Mutations in a nanobody designed against excinuclease ABC subunit C

The target was excinuclease ABC subunit C from the Bacteroidota/Chlorobiota group, possibly a single domain of it.

Target sequence: MAHSVYILQSEENGRYCVGRSQNPERRVEHHNSTSTGFTARCRPWRLVFQQEFSTKDEAIQAEKLLKGWKSRKMTRYVVEGTIDLEERIGDT

Starting nanobody, numbered sequentially along the chain: EVQLVESGGGLVQAGGSLRLFCAASGFSFSDYVMAWLRQAPGKRREWVALINIKGRALYADSVKDRFTISRDNAKNTVSLQMNSLKPEDTAIYFCARGGETRYDLWGQGTQVTVSS

Backbone model:
Amino acid sequence: MAHSVYILQSEENGRYCVGRSQNPERRVEHHNSTSTGFTARCRPWRLVFQQEFSTKDEAIQAEKLLKGWKSRKMTRYVVEGTIDLEERIGDT
Amino acid sequence: EVQLVESGGGLVQAGGSLRLFCAASGFSFSDYVMAWLRQAPGKRREWVALINIKGRALYADSVKDRFTISRDNAKNTVSLQMNSLKPEDTAIYFCARGGETRYDLWGQGTQVTVSS
């Protein structure tokens, strides 16, 4: 069973959205087709990162790490590949 | 001069294969996410695949398992191997460099035409 962490980026302002899904491309479609407020003001969103983890617990840990940094720069490093999420959750 | 130049497009029968190449120059290629996008006549440009600086690839569902993106940092090239081609794959294919917010450098594109 696949458990993926994904990262979307707003083409409007470069902000990131981090989440977990078994179908990240469907989540991109949802973000771009519905919603009001912040998500709508940031459209279009593009999928810029996905990493599959063996267990749900690993994916939760990775999502928490990403969100916990509260840093656009650190998130960009994950997207680019400078930081490997799987390595980072293994350090704990 | 900072540029991307695509090549390898052409006419191919359905079920066939093509390999596209994108040559990069004028920037530190190994530091950038690279991508392929495509645009069919009358349609919006759509994302096809991307590859990060460590070689991790990500694919659109419509091409997954048929297309393979790869990069060669020694030659400053990114390539797209396209197998099991379908008429709906007909499009102009663009190589793009990932910027901070959006793709910030584009090639002129190479035409791929898949006949039925």

All structures and effects on binding described here were computed, and are best read as plausible estimates rather than measurements.

The first trial made Y103W in the binder's CDR3, where the tyrosine lay against target R46 and hydrogen bonded to it. Relative to the starting design, Y103W weakened the predicted association, and the start remained the current lead. The variant could not be placed reliably on the target. Tryptophan is bulkier and lacks the phenolic hydroxyl, and either difference may have spoiled the fit beside the arginine.

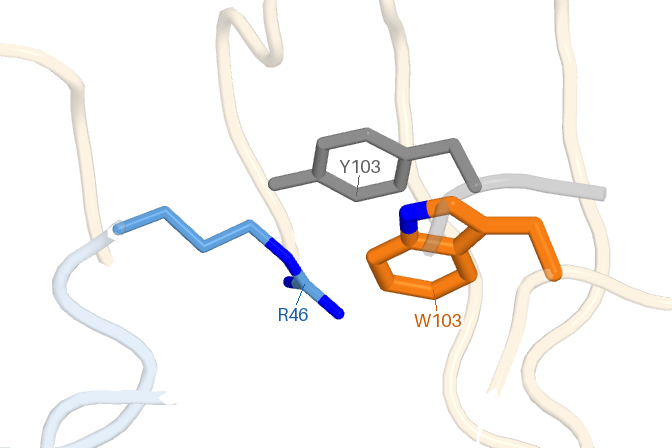
Y103W beside target R46, with the old side chain in gray, the new one in orange and target residues in blue. In every panel, a dashed line is a polar contact in that particular model; the discussion ignores those that don't recur across predictions.

L58V shortened a CDR2 side chain that rested on the target strand at L47, F49 and Q50. All told, the variant was predicted to bind more strongly, and it became the current lead. Valine kept those contacts and added target V48. Binder W47 reached target L47, binder R56 reached target F49, and binder N52 hydrogen bonded to the backbone of target V79. Binder D61 lost its hydrogen bond to target E25 but also drew away from that like charge, and binder T101 left target G14. The compact, branched side chain probably let CDR2 settle more snugly against the strand.

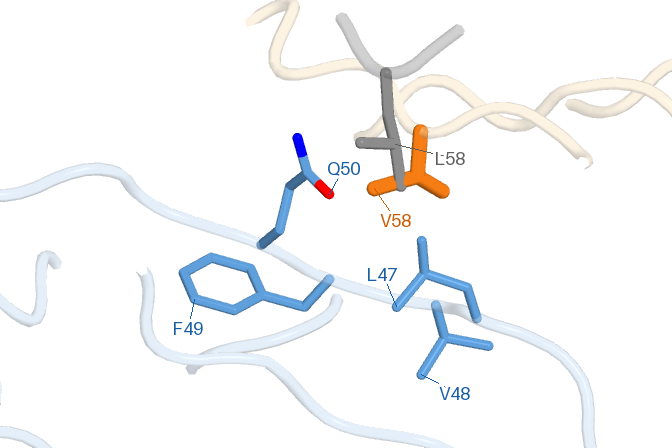
L58V with target L47, V48, F49 and Q50.

Next, L50G removed the CDR2 side chain that covered target V48. The resulting variant was modelled as associating far less readily than the current lead and was discarded. No dependable binding arrangement emerged. Glycine would leave a hydrophobic gap over the valine and loosen the binder's backbone, either of which could account for the loss.

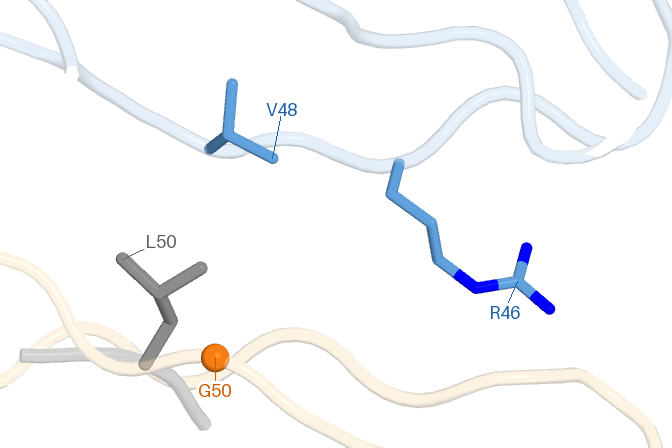
L50G with target R46 and V48.

N52K replaced the CDR2 asparagine that hydrogen bonded to the backbone of target V79 and leaned on target E80. In this binder, the mutation sharply reduced predicted binding and was not kept. The position of the variant on the target was uncertain. Although a lysine near a glutamate might seem attractive, the site probably suited a short amide able to reach the backbone without crowding its neighbours.

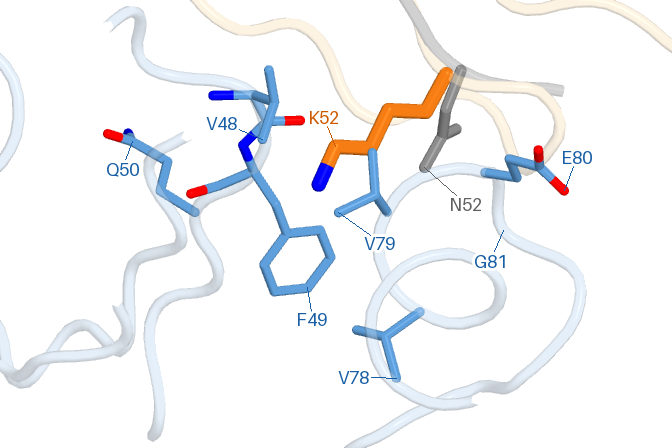
N52K superimposed on the lead's pose, with target V48 to Q50 and V78 to G81.

Y59F/G98L combined a CDR2 mutation with one in CDR3. Binder Y59 only grazed target E25 and L47, and G98 made no consistent contact. The pair likely favored complex formation, according to the prediction, and was carried forward. F59 remained marginal, while L98 brushed target Q9, R46 and V48. Binder E100 regained a backbone hydrogen bond to target Q9, and T101 regained one to target R46 along with its contact with G14. Leucine may have steadied the loop in place of a flexible glycine, but neither mutation was tested alone.

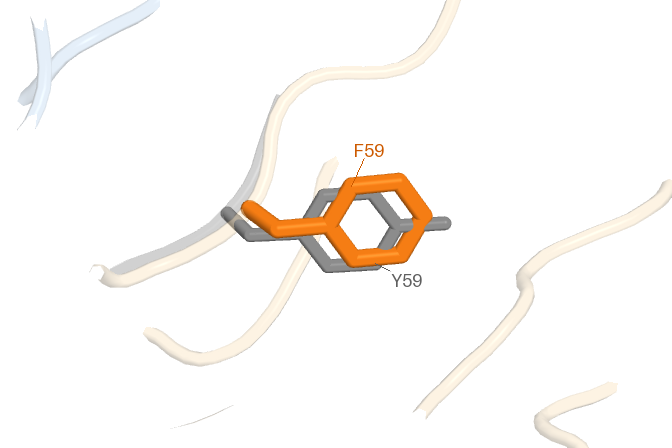
Y59F, with no target residue close enough to be drawn.

S28T added a methyl group at a CDR1 position that had no lasting contact with the target. Relative to the current lead, it did not appreciably alter the predicted association, and serine was retained. Threonine also stayed clear of the target, as might be expected of a conservative exchange outside the interface.

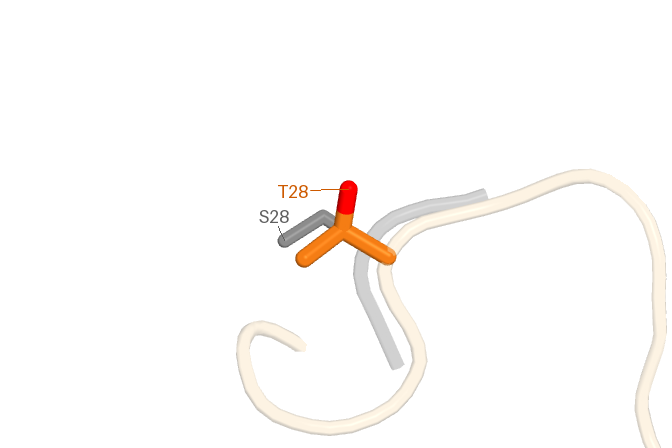
S28T, with no target residue within drawing range.

Y103L returned to the CDR3 tyrosine, which in the current lead still lay against target R46. All told, the variant was expected to bind far more weakly, and it was rejected. It gave no trustworthy model of the complex. Leucine offers neither a flat ring nor a hydroxyl to an arginine. Since the aromatic tryptophan had also fared poorly, the preference seemed to be for the particular shape and polarity of tyrosine.

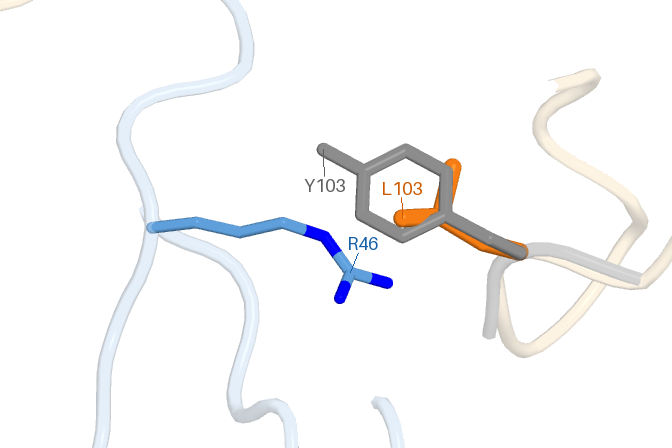
Y103L superimposed on the lead's pose, beside target R46.

I53L moved the branch point of a CDR2 side chain that touched target E80 and G81, at a residue whose backbone hydrogen bonded to that of E80. The variant was computed to associate more readily than the current lead and replaced it. Leucine preserved the hydrogen bond and the packing on E80 but no longer touched G81. The contacts did not explain the gain, although branching farther from the backbone may have eased the local fit.

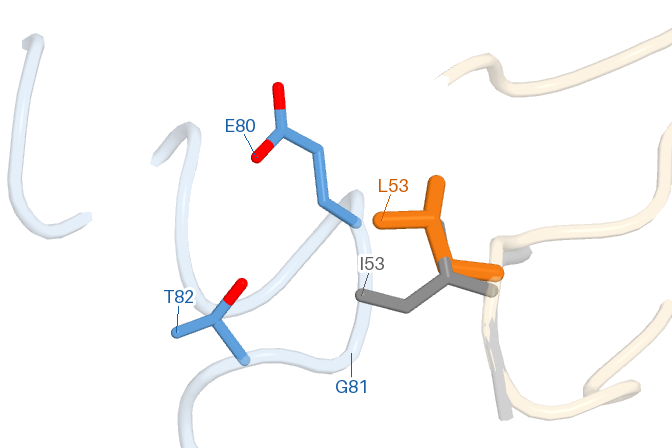
I53L with target E80, G81 and T82.

V33L/T101I changed CDR1 and CDR3 together. Binder V33 rested on target E80, while T101 touched target G14 and hydrogen bonded through its backbone to target R46. In this binder, the pair boosted predicted binding, and both mutations joined the current lead. L33 stayed on E80, and I101 kept the threonine's contacts while extending to target N13. Binder L98 now packed against R46 as Y103 drew back from it, and binder D61 again approached the like charge of target E25. Larger nonpolar side chains may have filled the interface better, though their separate contributions were not resolved.

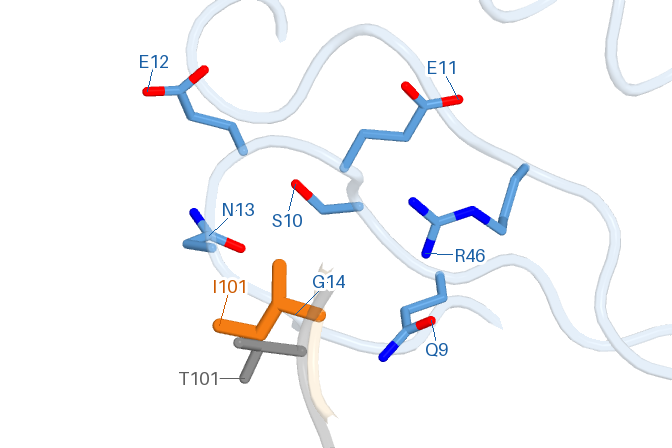
T101I with target Q9 to G14 and R46.

L33A/F59L reduced the CDR1 leucine lying on target E80 and replaced the CDR2 phenylalanine that skimmed target E25 and L47. The prediction indicated that the pair strongly disfavored complex formation, so it was dropped. No convincing bound arrangement was found. Alanine probably left E80 poorly covered, but loss of the ring at position 59 could also have unsettled the binder.

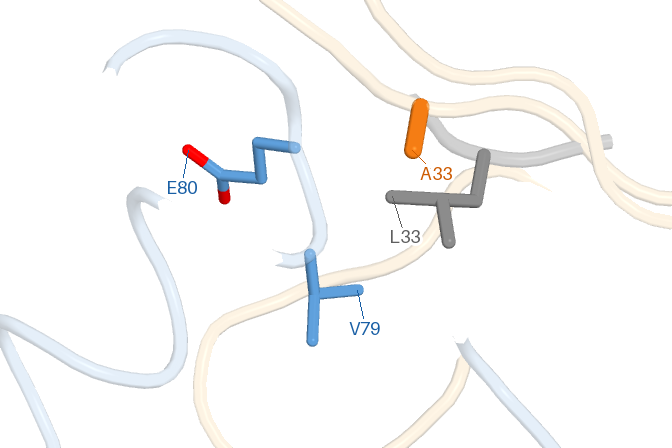
L33A with target V79 and E80.

L98F/Y103F altered the CDR3 residues around target R46, which L98 pressed against and Y103 now only brushed. Relative to the current lead, the pair greatly weakened the predicted association and was set aside. The variant could not be positioned with confidence. A rigid ring at 98 may have crowded the arginine, or the hydroxyl at 103 may have mattered despite its slight contact.

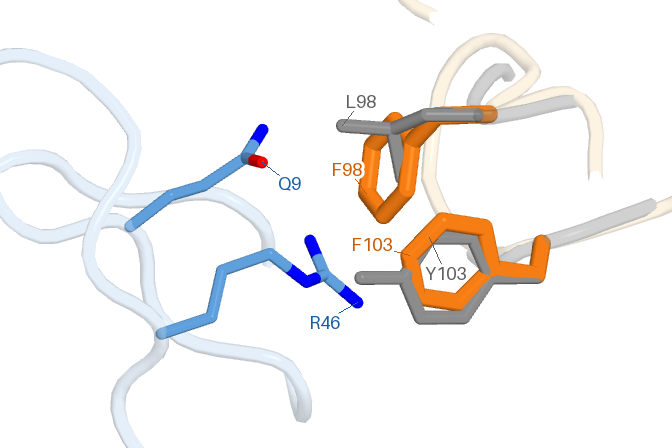
L98F/Y103F superimposed on the lead's pose, with target Q9 and R46.

L50V/K54Q lay entirely in CDR2, where L50 covered target V48 and K54 touched target G81. All told, this variant was predicted to bind much more weakly and was not adopted. Q54 still touched G81, but V50 no longer packed on V48 and merely grazed target L47. Valine was plausibly too short, in keeping with the glycine result, although removing the lysine's charge may have contributed.

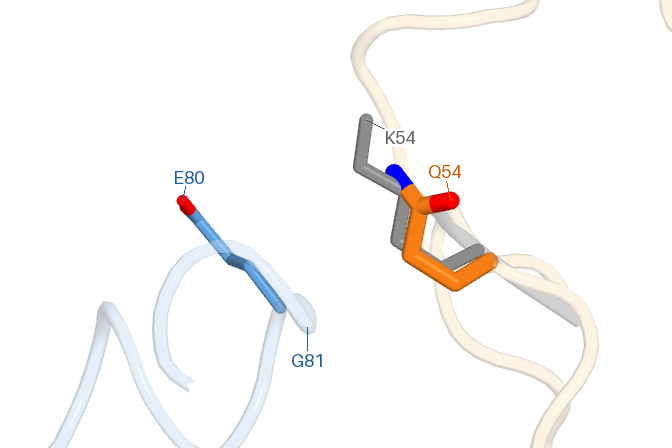
K54Q with target E80 and G81.

L98E/I101T placed an acid at the CDR3 position contacting target R46. It also restored threonine where isoleucine lay on target N13 and G14 and made a backbone hydrogen bond to R46. The variant was modelled as associating much less readily, leaving the current lead unchanged. No reliable complex was obtained, and thus no evidence of a salt bridge. Threonine had been tolerated in earlier leads, which cast suspicion on the glutamate without isolating its effect.

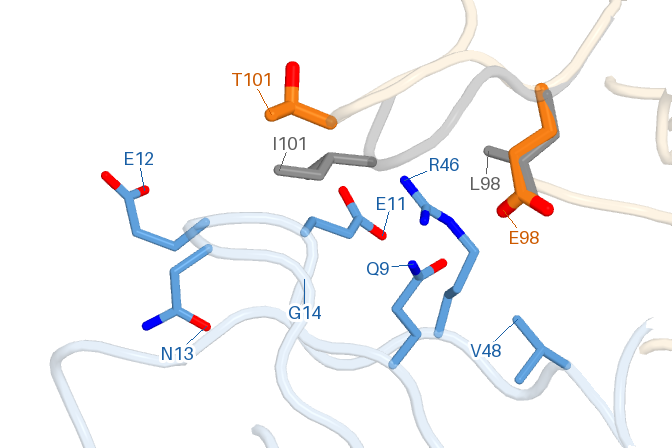
L98E/I101T superimposed on the lead's pose, with target Q9, E11 to G14, R46 and V48.

L50V/Y103F shortened the CDR2 leucine over target V48 and removed the hydroxyl from the CDR3 tyrosine at the edge of target R46. In this binder, the combination severely reduced predicted binding and was discarded. Its placement on the target was again uncertain. Each mutation had already appeared in an unfavorable pair, so either or both could have been responsible.

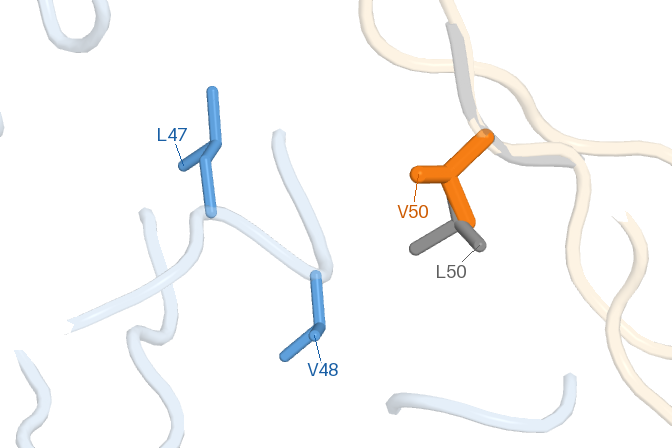
L50V superimposed on the lead's pose, with target L47 and V48.

V58S put a small polar residue at the CDR2 position that spanned target L47 to Q50. The model suggested that it heavily disfavored complex formation, and valine was retained. Serine touched only Q50, and binder R102 lost its hydrogen bond to the backbone of target E12. Together with the earlier leucine, this implied that the site preferred a side chain that was compact but still hydrophobic enough to cover the strand.

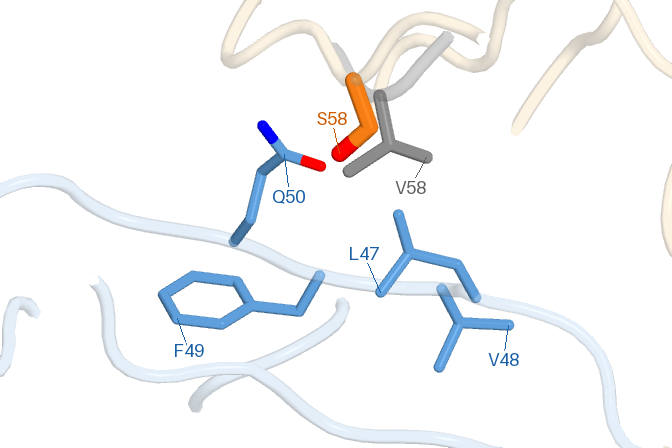
V58S with target L47, V48, F49 and Q50.

L50M/R56K made conservative exchanges in CDR2, where L50 sat on target V48 and R56 lay along target F49 and Q51. Relative to the current lead, the pair weakened the predicted association and was not carried forward. Both new residues kept the same partners, so the contacts offered no explanation. Flexible methionine may have fitted less closely than leucine, or lysine may have presented less surface than the flat guanidinium group.

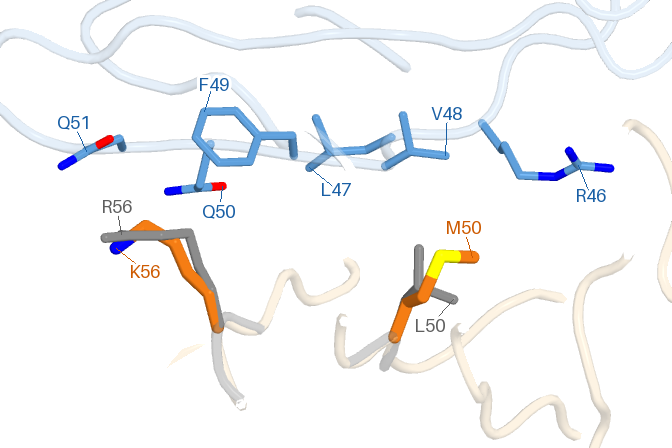
L50M/R56K with the target strand from R46 to Q51.

S28T was then tried on the updated lead, whose CDR1 serine still had no steady partner on the target. All told, the variant was predicted to bind about as well, and the current lead stood. Threonine again made no consistent contact, suggesting that the intervening mutations had not drawn this position into the interface.

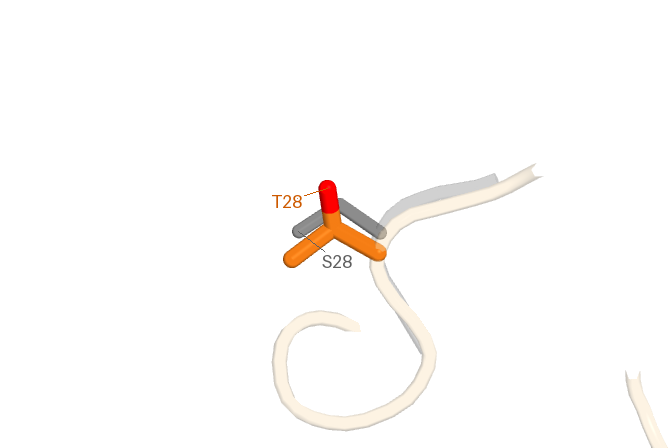
S28T in the updated lead, with no target residue near enough to be drawn.

L98D exchanged the CDR3 leucine against target R46 for a short acid. The variant was computed to associate far less readily than the current lead and was rejected. Aspartate did form a salt bridge with R46, but binder R102 lost its hydrogen bond to the backbone of target E12. The charge pair probably failed to repay the cost of desolvating an acid and giving up nonpolar packing, a reading consistent with the glutamate-containing variant.

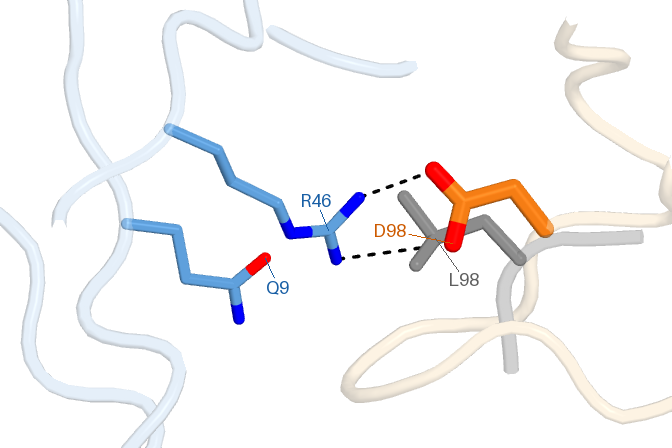
L98D with target Q9 and R46.

The best design overall carried V33L/I53L/L58V/Y59F/G98L/T101I. It was predicted to bind far better than the starting nanobody, and its interface was modelled with confidence.

Final sequence: EVQLVESGGGLVQAGGSLRLFCAASGFSFSDYLMAWLRQAPGKRREWVALINLKGRAVFADSVKDRFTISRDNAKNTVSLQMNSLKPEDTAIYFCARLGEIRYDLWGQGTQVTVSS

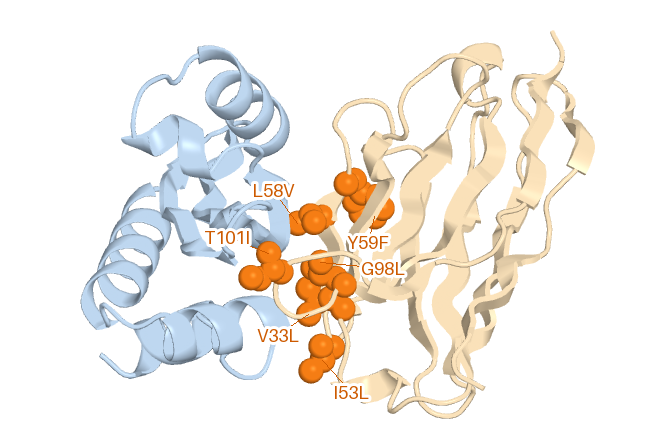
The whole final complex, with the target in pale blue, the binder in pale orange and side chains that differ from the start as orange spheres.

Taken together, the predictions favored closely fitted nonpolar side chains supported by hydrogen bonds involving the backbone. The target strand from L47 to Q51 was best covered by binder L50 and V58, flanked by W47 and R56. Around target V79 to G81, the preferred arrangement was a short amide at binder position 52 and leucine at 53, both bonding to the target backbone, with L33 and K54 alongside. At target R46 and the stretch from Q9 to G14, the favored CDR3 combined aliphatic L98 and I101 with tyrosine at 103 and backbone-mediated hydrogen bonds from residues 100 to 102. Binder K64 added a salt bridge to target E25, although it was never varied.

The predictions argued against shrinking binder position 50, making 58 polar, placing lysine at 52 or replacing Y103. Smaller residues at 33 and 59 and a ring at 98 were also suspect, though tested only in pairs. Above all, nearby opposite charges were a poor guide: neither lysine beside target E80 nor an acid beside target R46 was predicted to match the neutral residue it replaced.